# Designing a nanobody against a VapC45 PIN like domain

The target is a VapC45 PIN like domain-containing protein from Sphaerotilaceae.

Target sequence: MKVMFDNNLSETIARAISVLSEEKDLAERVVHLQEVFPAHMADTAWMDGLGAQGSCWVVITRDQLSKRAGEERKAIRRNGLIAYVLDNQWASQTFWPMASRLVDWWPLIVQHARTARAGVYRVPWKMGTARQLTSC

Starting nanobody, numbered sequentially along the chain: QVQLQESGGGLVQPGGSLRLSCAASGTTILSDMMGWYRQAPGKERELVASILGTDITSYAESVEGRFTISRDNVKNTLYLQMNSLKPEDTAMYYCRDILRDSWGQGTQVTVSS

In silico complex, binder last:
């Protein structure tokens, strides 16, 4: 599987996850949106670009994808994408706690993505004992 | 490992044109996600253009309308056509296979009057 980190996430964190994922054979490739698309490109446009590749793409974002009547959620589903939304509690975190928690979640995200249907899933800040990823 | 080799750089006057080429060594096929990047002295490397497959292209705002990224799947070669060159386009230009995270060694483009 291939993974795209949205612009609202650190390119440095995406690079670190990429190295860890490759070392543990979790994800084939992790890229950050700024490496591929200019910042002014609309989200639905680059999502359509990913869908046209015919590959399974996973998207990681802090955008709740709730604005504009769910246009991004529709683009995710029509393009066969699997999106993981870091819930609102992630927004109050500084760099190092966010990086650490994302590393803790990462194997679970990849495992879930292997069998998930196209759609949008929430990643809670708190891992809890259940450590579940739910459709939202 | 994929080795990428850029060519076509050089010295050109403002308003001139250059075409950069990027080829993979051996039998390796360029991936479906390729890009051109540039780095001017003292600046961070920046995205110039990207291509997904053969027809989904993106450009940095500073080069849009002047530069064209393309690929030839028969020749397994990535191109960057650079027209209406300006002094601020002076940089080392790098080809990247984004999916493989493979970089070329770069080719220098110098635009000076």
């Amino acid at each position: 599987m291939k993974v795209m980190f949205d612009n609202n996430l650190s390119e440095t964190i995406a690079r670190a996850i990429s190295v860890l994922s490759e070392e543990k054979d979790l994800a084939e490739r992790v890229v950050h949106l700024q490496e591929v698309f200019p910042a002014h490109m609309a989200d639905t446009a680059w999502m359509d670009g990913l869908g046209a590749q015919g590959s399974c793409w996973v998207v990681i974002t802090r955008d709740q994808l709730s604005k504009r009547a769910g246009e991004e959620r529709k683009a995710i589903r029509r393009n066969g994408l699997i999106a993981y939304v870091l819930d609102n509690q992630w927004a109050s975190q500084t760099f190092w706690p966010m990086a650490s928690r994302l590393v803790d979640w990462w194997p679970l995200i990849v495992q879930h993505a292997r069998t998930a249907r196209a759609g949008v899933y929430r990643v809670p800040w708190k891992m809890g004992t259940a450590r579940q990823l739910t459709s939202c | 490992q994929v080795q990428l080799q850029e060519s076509g750089g050089g010295l050109v006057q403002p308003g001139g044109s250059l075409r950069l080429s990027c080829a993979a060594s051996g039998t390796t096929i360029l991936s479906d996600m390729m890009g051109w990047y540039r780095q001017a002295p003292g600046k961070e490397r920046e995205l110039v253009a990207s291509i997904l497959g053969t027809d989904i292209t993106s450009y940095a705002e500073s080069v849009e309308g002047r530069f064209t990224i393309s690929r030839d799947n028969v020749k397994n070669t990535l191109y960057l056509q650079m027209n209406s060159l300006k002094p601020e386009d002076t940089a080392m230009y790098y080809c990247r296979d984004i999916l493989r995270d493979s970089w070329g060694q770069g080719t220098q483009v110098t635009v000076s009057s």

All structures and effects described here are computed, not measured by experiment.

## CDR1 and the contacts around target V36

Q: The starting nanobody is our template, the best design so far. Its D32 only grazes target Q53. What does the mutation D32->R do?

A: The candidate underperforms in silico. R32 still only grazes Q53. Binder S31 and M33 gain backbone hydrogen bonds to Q53, but binder I98 loses its own to target R29, perhaps a poor trade.

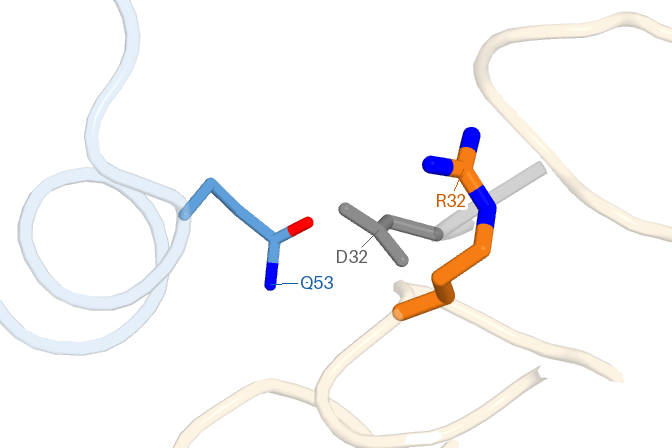
D32->R near target Q53, with the old side chain gray, the new one orange and target residues blue. In every panel, a dashed line is a polar contact in that particular model; the discussion ignores those that don't recur across predictions.

Q: Binder S50 hydrogen-bonds to the backbone of target V36, while I98 packs against V36 and makes a backbone hydrogen bond to target R29. What about S50->L with I98->Q?

A: The pair is predicted to destabilize the complex severely, and no reliable pose emerges. Leucine lacks serine's hydroxyl and glutamine is polar, so either could be responsible.

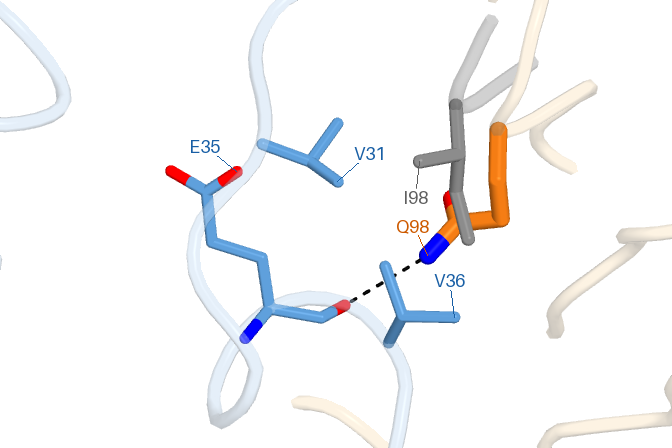
I98->Q with target V31, E35 and V36.

Q: Binder S58 rests against target P38. How does S58->F fare?

A: It is far more likely to bind, by the model, and becomes the template. F58 reaches target F37 and M41 as well as P38, and binder L47 now meets P38 too. Covering this hydrophobic patch with a ring probably outweighs the contacts that binder L52 and I56 lose with target G49.

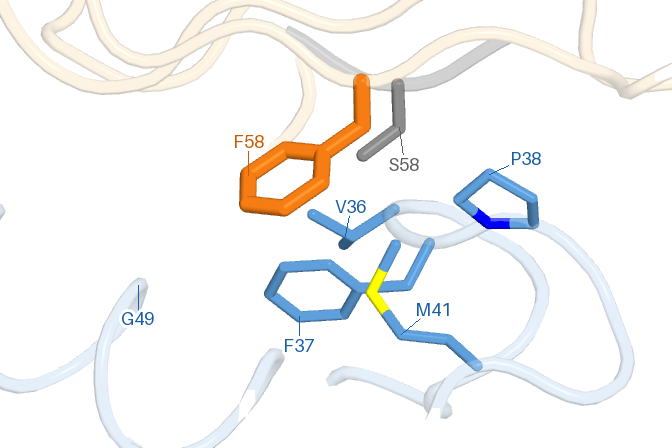
S58->F with target F37, P38 and M41.

Q: Binder S50 bonds to the backbone of target V36. Binder R96 forms a salt bridge with target E35, close to the like charge of target R29. What follows from S50->Y with R96->N?

A: The candidate underperforms badly in silico, with no dependable pose. Tyrosine may crowd the serine's site and asparagine cannot form the salt bridge, but the effects cannot be separated.

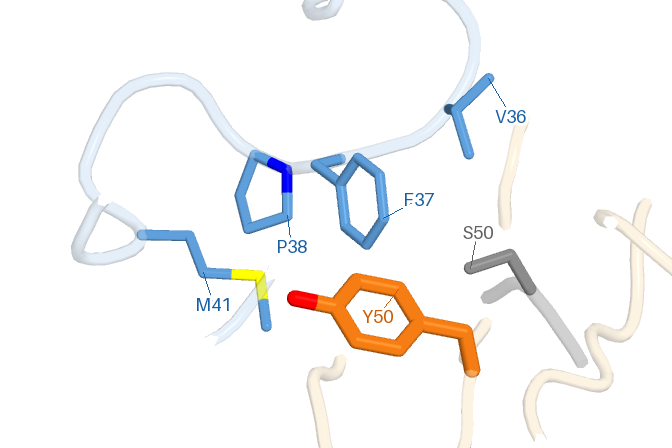
S50->Y with target V36, F37, P38 and M41.

Q: Binder M34 has no lasting target contact, and L52 lies against target F37 and Q53. What happens with M34->A and L52->I?

A: Predicted stability is about the same, so the template stays. A34 makes no lasting contact either. I52 adds target G49, but binder L47 and I56 lose packing, so the changes may cancel.

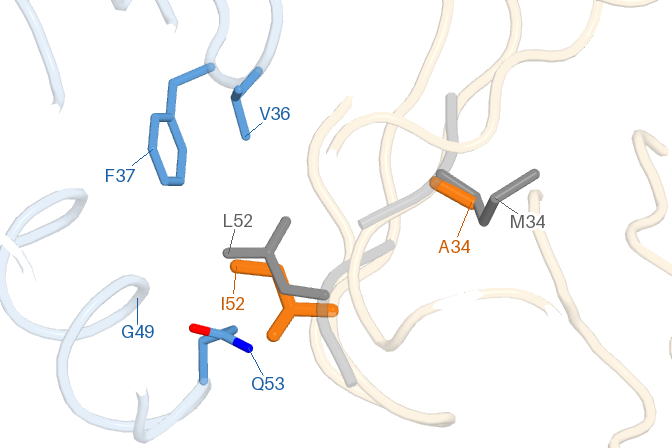
L52->I and M34->A with target V36, F37, G49 and Q53.

Q: Binder M33 nestles against target V36 and W57. What does M33->Y do?

A: It is much less likely to bind, by the model, which cannot place it with confidence. A rigid ring with a hydroxyl probably fits poorly where flexible methionine adapts.

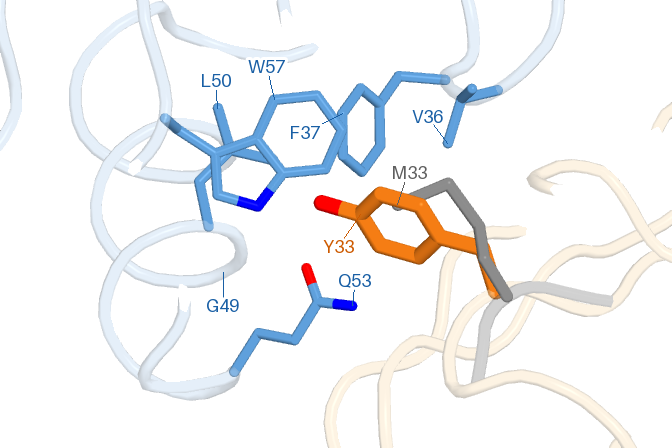
M33->Y with target V36, F37, Q53 and W57.

Q: Binder I29 makes no consistent contact with the target. What about I29->L?

A: The candidate matches the template in silico and is not kept. L29 also stays clear of the target, which likely explains the tie.

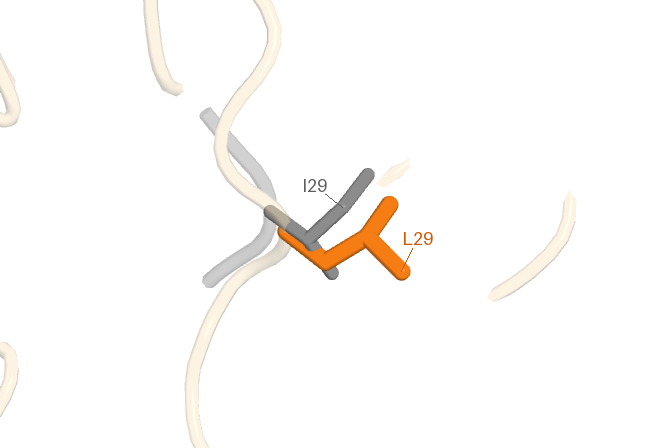
I29->L, with no target residue near enough to draw.

## CDR2 and CDR3

Q: Binder F58 covers target F37, P38 and M41, and R96 pairs with target E35. How do F58->L and R96->N fare together?

A: They are predicted to destabilize the complex. L58 touches the same residues, but N96 has no lasting contact, and binder L99 loses its backbone hydrogen bond to target R29. The missing salt bridge is a plausible cause, though losing the ring may also matter.

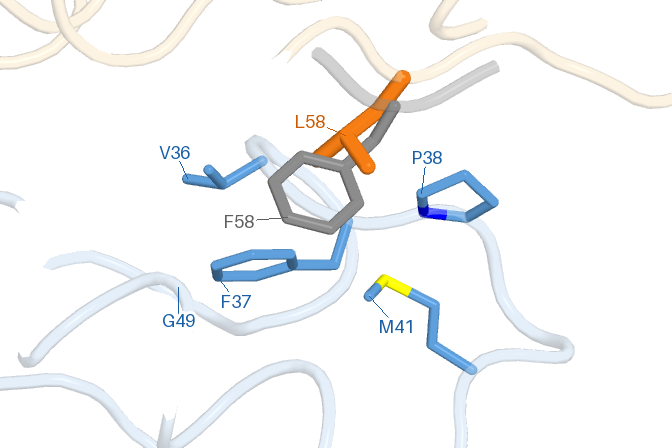
F58->L with target F37, P38 and M41.

Q: Binder S50 bonds to the backbone of target V36, and L52 meets target F37 and Q53. What comes of S50->E with L52->I?

A: The candidate falls far below the template in silico and finds no convincing pose. Since L52->I was tolerated alongside M34->A, suspicion falls on glutamate, which may be too large and would bring negative charge near target E35.

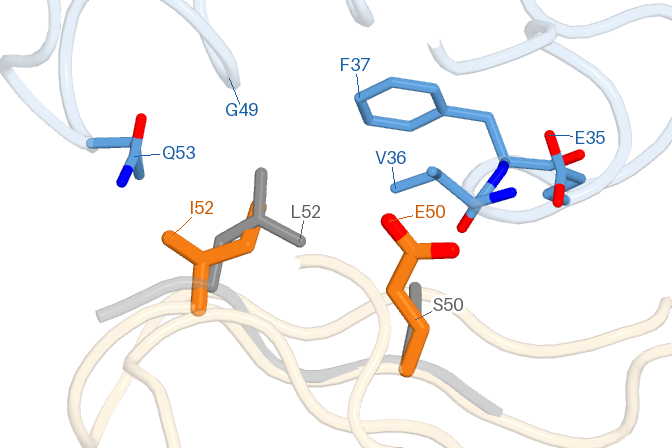
L52->I and S50->E laid onto the template's pose, with target E35, V36, F37 and Q53.

Q: Binder I56 leans on target A52. What does I56->V change?

A: The model finds it about equally likely to bind, and the template stands. V56 only brushes target G49 and A52, suggesting that packing here contributes little.

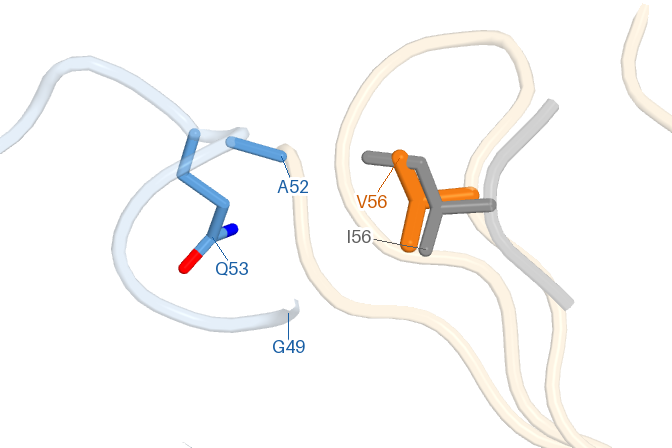
I56->V with target G49, A52 and Q53.

Q: Binder Y59 skims target P38. Binder L99 packs against target K2 and W57 and makes a backbone hydrogen bond to target R29. What about Y59->V with L99->V?

A: A large destabilization of the complex is predicted. V59 still skims P38, whereas V99 loses its packing and hydrogen bond and only grazes R29. Valine is probably too short at 99, although Y59->V could contribute.

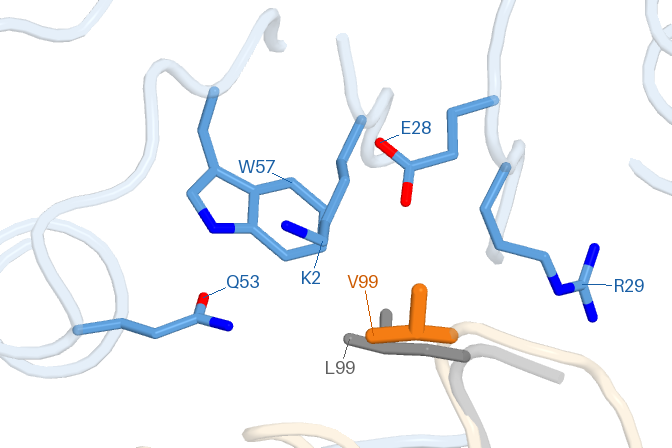
L99->V with target K2, R29 and W57.

Q: Starting again from binder I56 against target A52, how does I56->L do?

A: It performs on a par with the template in silico and is set aside. L56 packs against target G49 instead, apparently an even exchange.

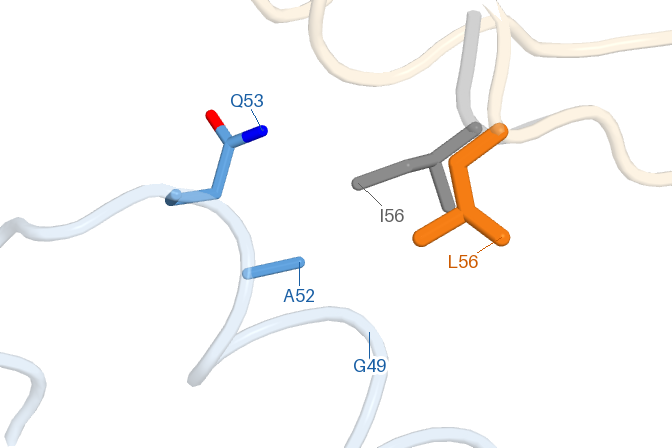
I56->L with target G49, A52 and Q53.

Q: Binder L99 sits against target K2 and W57, its backbone bonded to target R29. What is the effect of L99->Q?

A: The candidate is less likely to bind, by the model. Q99 keeps the backbone bond, packs against R29 and hydrogen-bonds to K2, while binder D32 gains a salt bridge to K2. However, Q99 leaves W57, and binder M33 leaves target V36. The polar gains seem not to repay the lost hydrophobic packing.

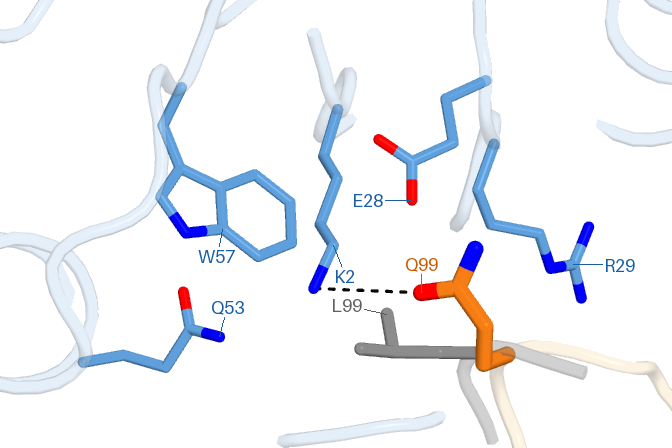
L99->Q with target K2, R29 and W57.

## CDR2 along target residues 36 to 53

Q: Binder I56 contacts target A52. What happens with I56->N?

A: This mutation is predicted to stabilize the complex and joins the template. N56 hardly touches target G49 and A52. Binder M33 gains target Q53, while L47 loses target P38 and L99 loses its backbone bond to target R29. These contacts do not explain the gain, though a polar side chain may suit an exposed edge.

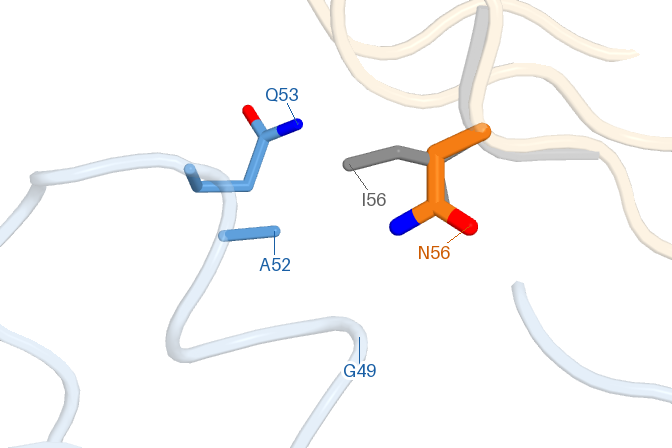
I56->N with target G49, A52 and Q53.

Q: Binder L52 touches target F37 and Q53, and F58 spans target F37, P38 and M41. What do L52->I and F58->Y do together?

A: The candidate outperforms the template in silico, so both mutations carry forward. I52 adds target G49, and Y58 keeps the ring's contacts. The earlier tie involving L52->I hints at a role for tyrosine, but neither mutation is tested alone.

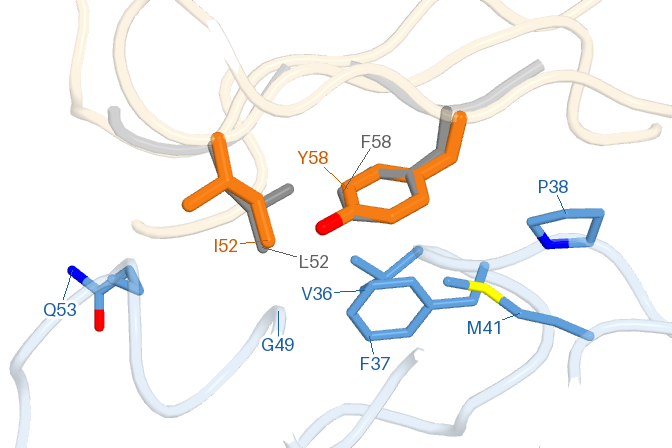
F58->Y and L52->I with target F37, P38, M41, G49 and Q53.

Q: Binder I52 fits against target F37, G49 and Q53. How does I52->H fare?

A: Binding becomes far less likely, by the model. H52 keeps F37 and Q53 but loses G49, and binder I98 comes away from target V36. A flat, polar ring probably fills this site less well than an aliphatic chain.

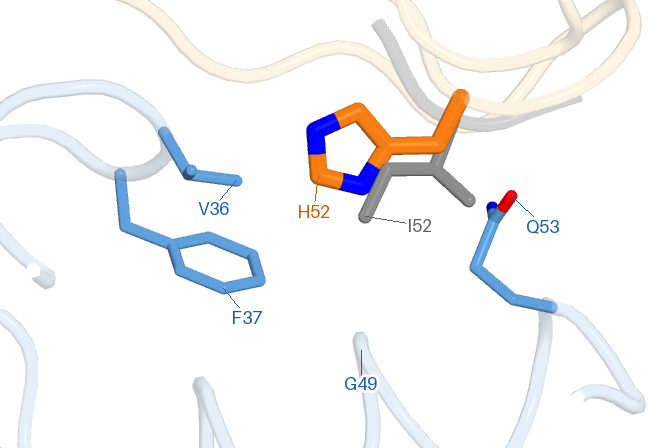
I52->H with target V36, F37, G49 and Q53.

Q: Binder S50 bonds to the backbone of target V36, and N56 just reaches target A52. What about S50->G with N56->G?

A: The pair underperforms in silico. Neither glycine holds a target contact. Binder Y58 takes over the hydrogen bond to V36, but M33 and L47 stop packing against that residue. Lost packing or a more flexible loop could be responsible.

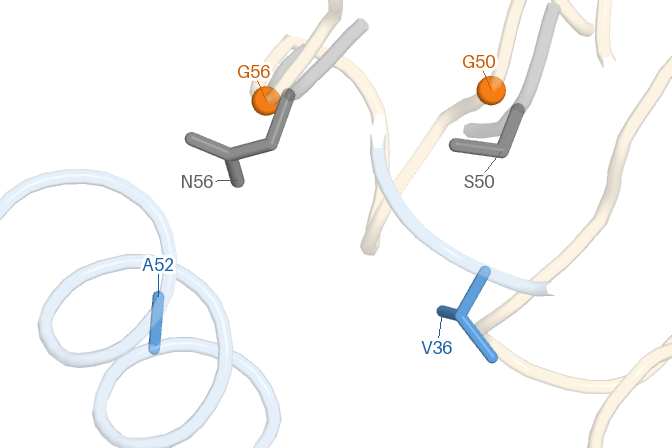
S50->G and N56->G with target V36 and A52.

## The whole interface

The best design carries L52->I, I56->N and S58->Y. It has a confidently modelled interface and far outperforms the starting nanobody in silico.

Final sequence: QVQLQESGGGLVQPGGSLRLSCAASGTTILSDMMGWYRQAPGKERELVASIIGTDNTYYAESVEGRFTISRDNVKNTLYLQMNSLKPEDTAMYYCRDILRDSWGQGTQVTVSS

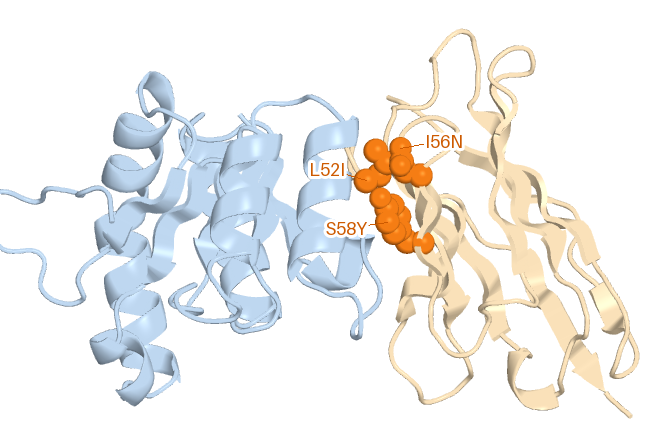
The final complex, with the target pale blue, the binder pale orange and side chains that differ from the start as orange spheres.

The predictions favor hydrophobic coverage of target V36, F37 and their neighbors. An aromatic ring at binder 58, over target F37, P38 and M41, brings the largest gain. Around it, the model favors methionine at binder 33 and leucine at 99 against target W57, and isoleucine or leucine at 52 against target F37. Binder L47 and I98 complete the packing on target V36.

Polar contacts frame this patch. Binder S50 and Y37 hydrogen-bond to the backbones of target V36 and E35, respectively, while binder R96 and D101 form salt bridges with target E35 and R29. At binder 56, asparagine is favored over the aliphatic residues tried.

The predictions argue against arginine at binder 32, tyrosine at 33, histidine at 52 and glutamine at 99. They also discourage replacing binder S50, especially with anything larger, removing R96's charge or shortening L99, although that evidence comes only from paired mutations.